The starting design is an antibody Fv modelled against a Holliday junction resolvase, where it lies across a helix and the loops beside it.

Target sequence: MARTHRSARQAGTRFERQIADYLATHLDDRIDRRVKTGALDKGDIAGVRLPNGQKVVIECKDTTRLNLAGWIGEAQIEAANDGAAIGLVAHKRRGHGQPADQYITMTLADLTTLLGCAP

Starting design: VH: QVQLVQSGAEVKKPGASVKVSCKASGYTFTDDPMNWMRQAPGQGLEWMGWIFPSYNYPTYADKFQGRVTFTLDTSISTAYMELSRLRSDDTAVYYCARLKRESKRFLIDKWGQGTLVTVSS VL: DVVMTQSPLSLPVTLGQPASISCRSSQSIVNYYGENKLHWYLQKPGQSPQLLIYLVSNRYWGVPDRFSGSGSGTDFTLKISRVEAEDVGVYYCMQRLGPTATFGQGTKLEIK

Numbering is sequential along each chain rather than by an antibody scheme. Binder residues carry the prefix VH or VL, and all others belong to the target.

VH covers the helix. VH W50, F52, Y55 and Y57 form an aromatic surface against target residues that include Q18, D21, Y22, T25 and H26, while VH R101 makes salt bridges to target D21 and D32. VL meets the charged loop that follows, with VL K37 and R96 paired to target D29 and VL E35 to target R30. VL Y32 and Y33 reach a further loop around target R49.

All structures and changes in binding here are computed, and none has been confirmed by measurement. Each variant is compared with the parent sequence, meaning the best design so far.

## Variant 1: VH S54->K

Should VH S54->K be adopted, the target is predicted to be held more tightly. The serine has no steady contact, whereas the longer lysine just reaches target R17 and D21. VH Y55 also gains packing and a hydrogen bond with D21, and VL Y32 bonds to the P51 backbone, although VL Y33 loses its packing on D28. The benefit may owe as much to these adjustments as to the lysine itself. The mutation is carried forward.

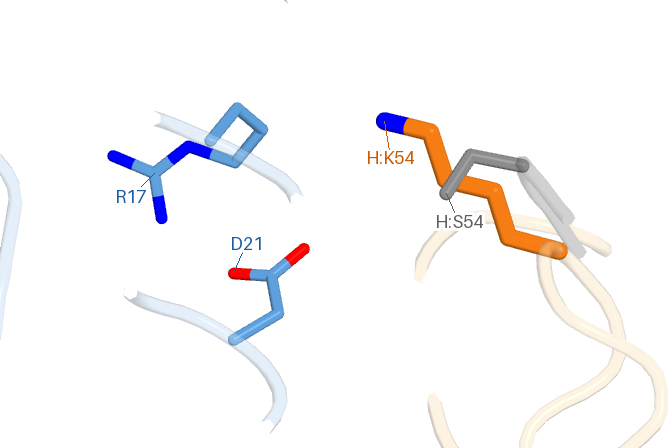
VH S54->K beside target R17 and D21, with the old side chain gray, the new one orange and the target's residues blue. Dashes in these pictures mark polar contacts in a single prediction; the description keeps to bonds found in a majority of the models.

## Variant 2: VH Y55->K

With VH Y55->K in place, the binder is predicted to fall far short of the parent sequence. The tyrosine rests against target Q18, D21 and P99 and hydrogen-bonds to D21. The lysine variant cannot be placed reliably, which suggests that a charge complementary to D21 does not make up for the ring. Tyrosine stays.

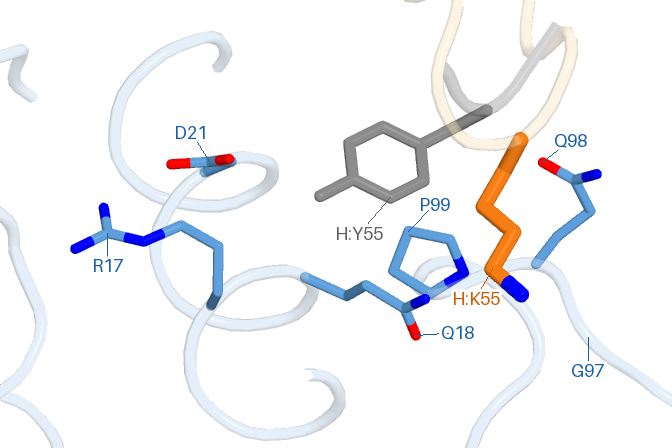
VH Y55->K with target Q18, D21, Q98 and P99.

## Variant 3: VL R96->H

VL R96->H is evaluated for its effect on binding, and the computed verdict is about neutral. In the current parent sequence, the arginine hydrogen-bonds to the backbone of target T25. Histidine makes no lasting contact, so that bond seems to contribute little. The mutation is not kept.

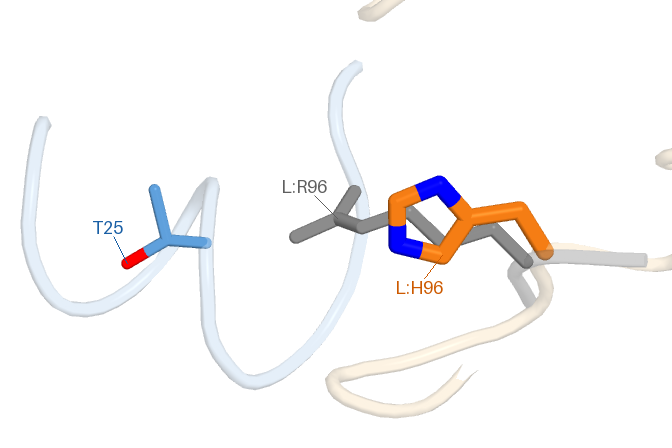
VL R96->H near target T25.

## Variant 4: VL P99->L

The VL P99->L variant is expected to engage the target less strongly than the parent sequence does. Both side chains lie against target H26, so the contacts do not explain the loss. Proline, which is retained, may help by restraining the shape of its loop.

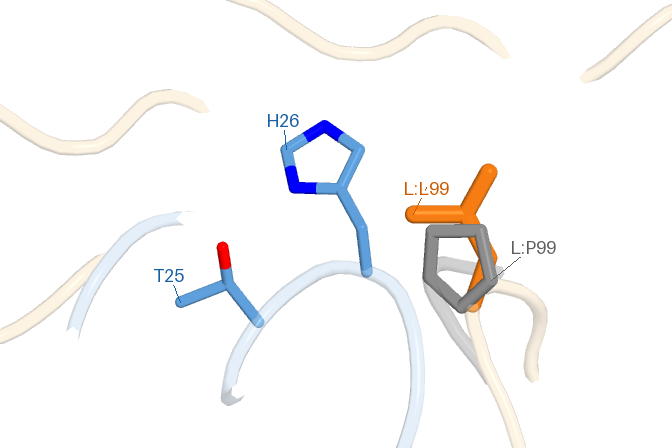
VL P99->L beside target T25 and H26.

## Variant 5: VH R101->N and VH R105->Q

Should VH R101->N and VH R105->Q be adopted, the predicted hold on the target is far weaker. VH R101, though close to the like charge of target R17, pairs with D21 and D32 and hydrogen-bonds to the I31 backbone. VH R105 only grazes D29. The variant's position is uncertain, and it is set aside. Losing the salt bridges is the likelier cause, but the two mutations are not separated.

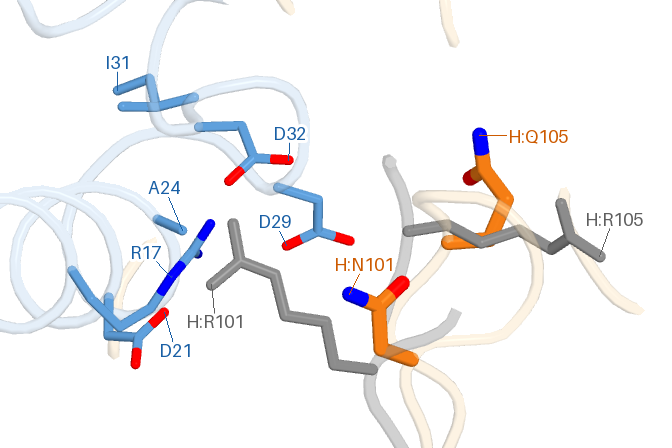
VH R101->N and VH R105->Q with target R17, D21, D29, I31 and D32.

## Variant 6: VH Y55->I

With VH Y55->I in place, the binder is predicted to underperform the parent sequence by a wide margin. No dependable binding geometry emerges. Isoleucine is hydrophobic, but it cannot hydrogen-bond to target D21, and its short, branched shape probably cannot span Q18 and P99 as the ring does. The parent sequence stands.

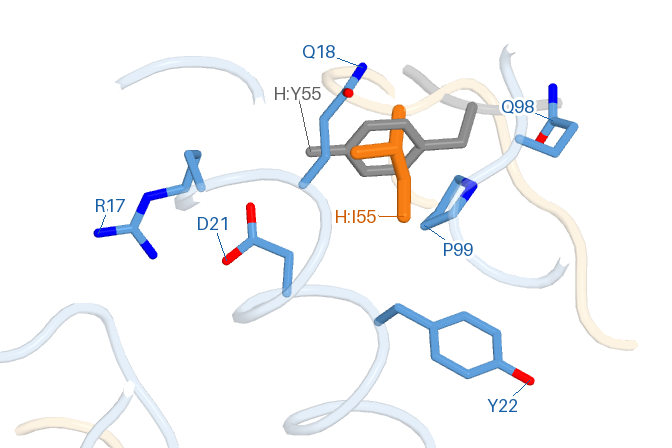
VH Y55->I among target Q18, D21, Y22 and P99.

## Variant 7: VH R101->G and VH R105->K

VH R101->G and VH R105->K are evaluated together, and the binding prediction is strongly unfavorable. Lysine preserves the charge near target D29, whereas glycine removes the side chain that bridges D21 and D32 and may loosen the loop. This again points to VH R101 without isolating it. The new contacts cannot be assigned, and neither mutation is kept.

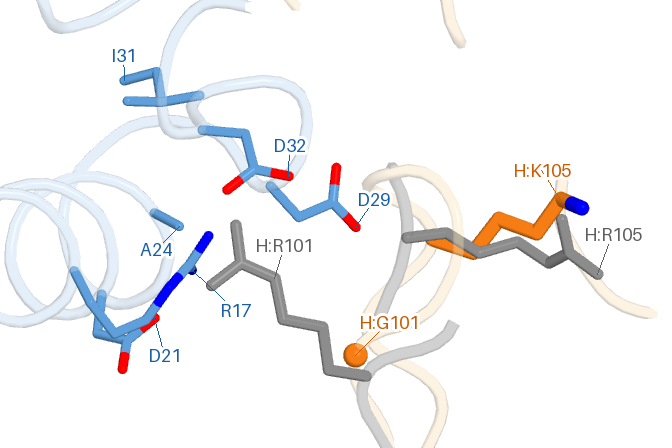
VH R101->G and VH R105->K, laid onto the parent's pose, with target D21, D29 and D32.

## Variant 8: VH Y55->Q

The VH Y55->Q variant is modelled as engaging the target less strongly than the parent sequence does. Glutamine keeps the contact with target P99 and the backbone hydrogen bond to Q98, touches Y22 and bonds to the Q18 backbone. However, the interactions with D21 disappear, and VH R105 now sits near the like charge of R30. Glutamine seems only a partial substitute, so tyrosine remains.

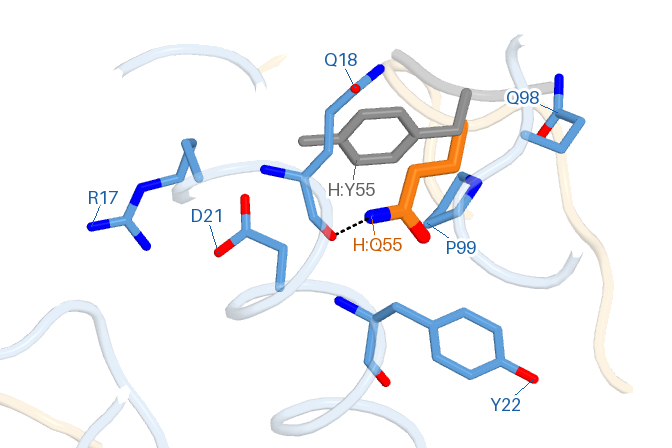
VH Y55->Q with target Q18, D21, Y22, Q98 and P99.

## Variant 9: VL E35->N

Should VL E35->N be adopted, the target is expected to be held more weakly. The glutamate lies along target R30 and forms a salt bridge with it, despite the nearby acids D28 and D29. Neutral asparagine yields no trustworthy placement and is not kept. The attraction to R30 apparently outweighs the repulsion from its neighbors.

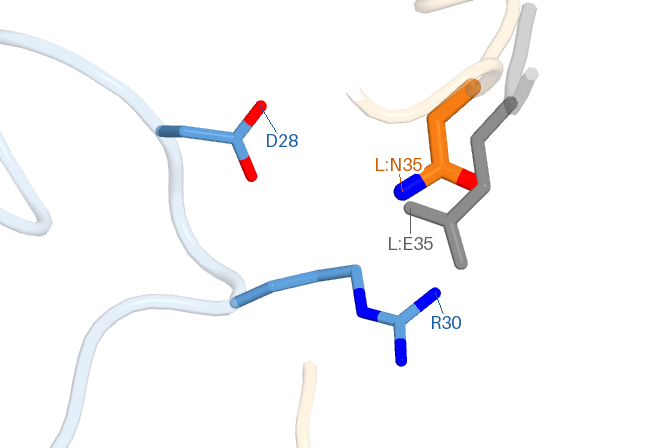
VL E35->N, superimposed on the parent's pose, with target D28 and R30.

## Variant 10: VL Y33->N and VL P99->Y

With VL Y33->N and VL P99->Y in place, predicted binding drops far below that of the parent sequence. VL Y33 covers target R30, G47 and R49 and hydrogen-bonds to the G47 backbone, while VL P99 meets H26. Asparagine may be too short for the first site, or tyrosine too bulky for the second. Without a reliable structure the cause stays open, and both are dropped.

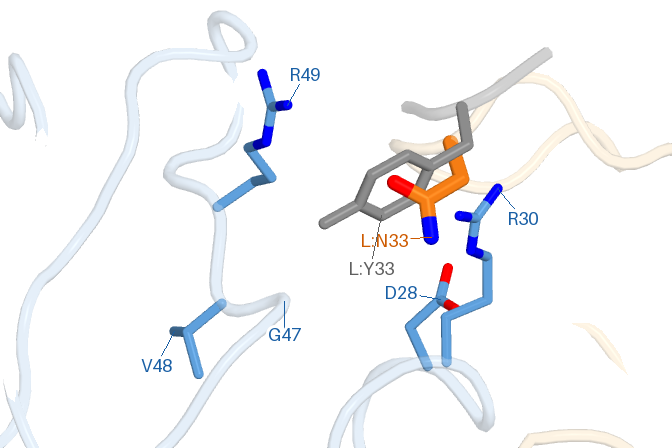
VL Y33->N, laid onto the parent's pose, with target R30, G47 and R49.

## Variant 11: VH F52->R and VH K104->E

VH F52->R and VH K104->E are assessed as a pair, and the computed effect on binding is highly unfavorable. VH F52 sits on target D21 and T25, and VH K104 lies against R30. Each new charge looks complementary to a nearby target residue, yet the variant finds no clear fit and is discarded. Lost packing at either site may matter more than charge.

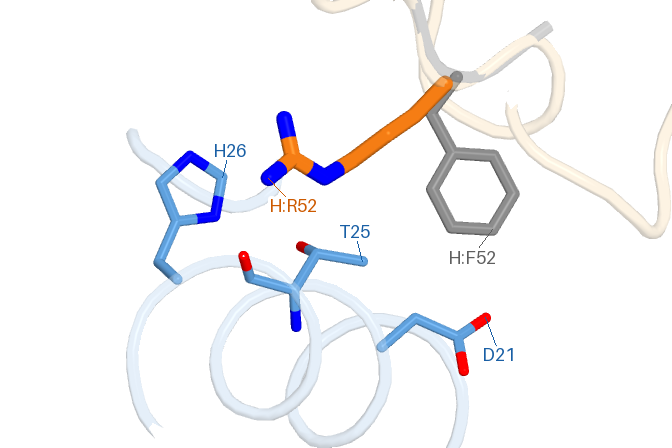
VH F52->R, superimposed on the parent's pose, with target D21, T25 and H26.

## Variant 12: VL Y32->V

The VL Y32->V variant is predicted to engage the target more strongly than the parent sequence does. Tyrosine touches target R49, L50, P51 and G53 and hydrogen-bonds to the P51 backbone. Valine keeps only the packing against R49 and P51, so the contacts do not account for the gain. A compact side chain may simply settle more easily against this loop. The mutation joins the parent sequence.

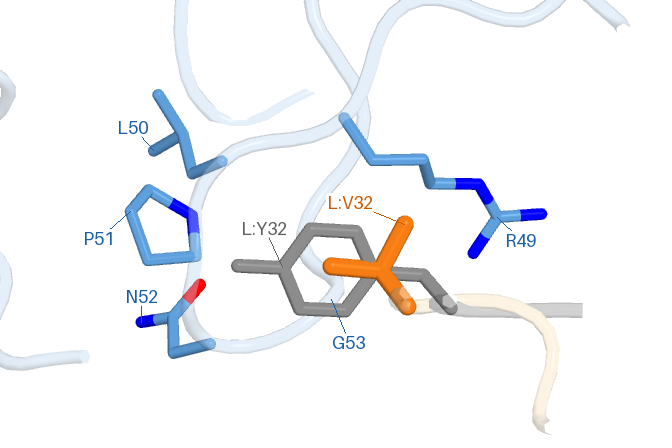
VL Y32->V beside the target loop from R49 to G53.

## Variant 13: VH Y57->M and VH F106->L

Should VH Y57->M and VH F106->L be adopted, a tighter hold on the target is predicted. Methionine retains the tyrosine's packing with target Y22, H26 and P99 but gives up a hydrogen bond to T25. Leucine, like phenylalanine, touches A24, T25 and D29 and keeps the backbone hydrogen bond to D29. Aliphatic side chains may fit more comfortably, though neither mutation can be credited alone. Both are carried forward.

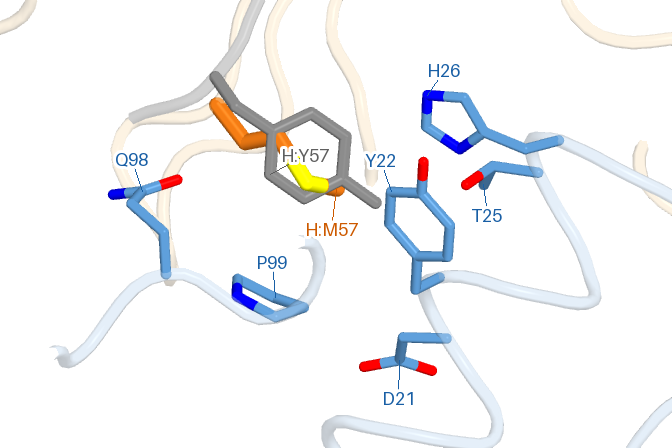
VH Y57->M with target Y22, T25, H26 and P99.

## Variant 14: VH F52->L

With VH F52->L in place, the binder is expected to bind far less well than the parent sequence. Phenylalanine presses on target D21 and T25, whereas leucine only brushes T25. VH Y55 also loses its interactions with D21, and VH M57 leaves H26 and meets Q98. The ring appears to support its neighbors as well as touching the helix, and it is retained.

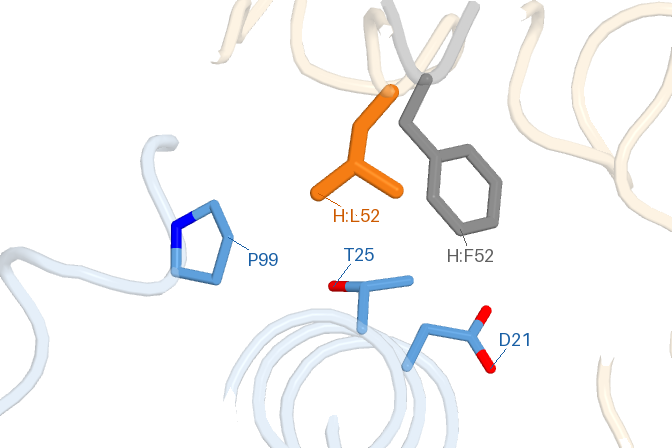
VH F52->L near target D21, T25 and P99.

## Variant 15: VH R101->V and VL Y33->E

VH R101->V and VL Y33->E are evaluated together, and the prediction is a large loss of binding. Valine cannot reproduce the salt bridges to target D21 and D32. Glutamate might attract R30 or R49, but it removes the ring that rests on them. The complex is too uncertain to show new contacts, and either mutation could be responsible. Neither is kept.

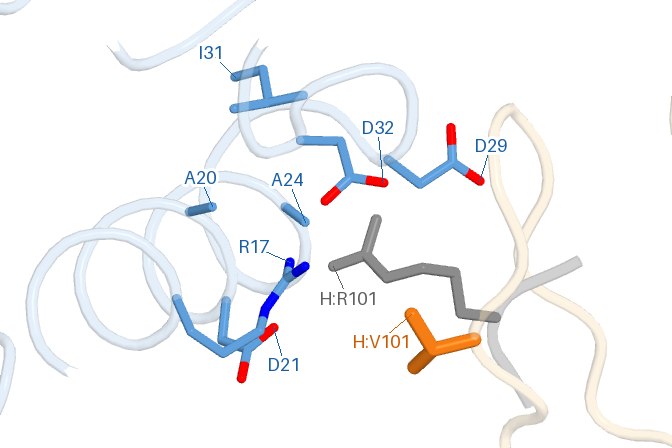
VH R101->V, laid onto the parent's pose, with target R17, D21, I31 and D32.

## Variant 16: VL K37->E

The VL K37->E variant is computed to engage the target far less strongly than the parent sequence does. The lysine forms a salt bridge with target D29, and reversing its charge probably turns attraction into repulsion. No convincing bound arrangement results, and lysine stays.

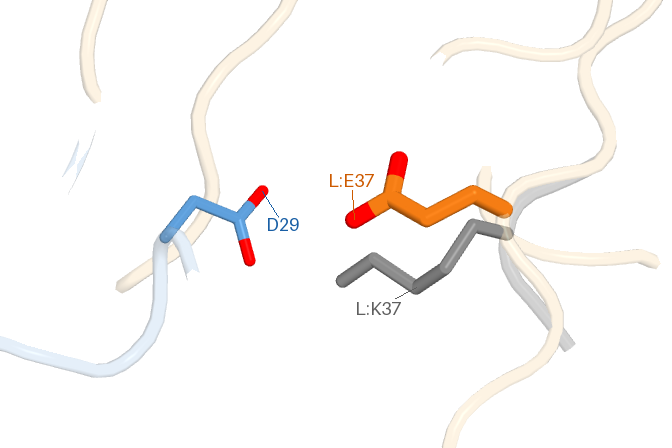
VL K37->E, superimposed on the parent's pose, with target D29.

## The resulting design

The best design overall combines VH S54->K, VH Y57->M, VH F106->L and VL Y32->V. Its predicted binding is far better than that of the start, with moderate confidence in the modelled interface.

Final design: VH: QVQLVQSGAEVKKPGASVKVSCKASGYTFTDDPMNWMRQAPGQGLEWMGWIFPKYNMPTYADKFQGRVTFTLDTSISTAYMELSRLRSDDTAVYYCARLKRESKRLLIDKWGQGTLVTVSS VL: DVVMTQSPLSLPVTLGQPASISCRSSQSIVNVYGENKLHWYLQKPGQSPQLLIYLVSNRYWGVPDRFSGSGSGTDFTLKISRVEAEDVGVYYCMQRLGPTATFGQGTKLEIK

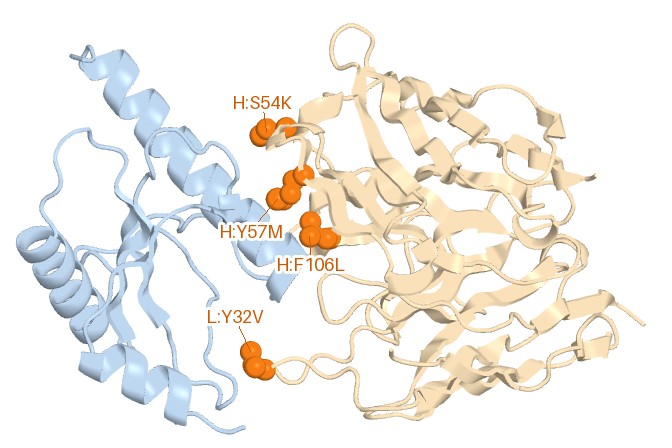
The whole final complex, with the target pale blue, the binder pale orange and the side chains that differ from the start as orange spheres.

Against the target helix, the predictions favor aromatic rings at two positions: phenylalanine at VH 52 over D21 and T25, and tyrosine at VH 55, which both packs and hydrogen-bonds. They also favor matched charges, with lysine at VL 37 for D29 and glutamate at VL 35 for R30. Arginine at VH 101, facing D21 and D32, and tyrosine at VL 33, against R30 and R49, appear important too, although each is changed only alongside another mutation.

Elsewhere the predictions prefer valine at VL 32, proline at VL 99, lysine at VH 54, and methionine at VH 57 together with leucine at VH 106. VL 96 tolerates histidine. They argue against removing or reversing the central salt bridges, trading a well-packed ring for a seemingly complementary charge, and assuming that more contacts make a better design.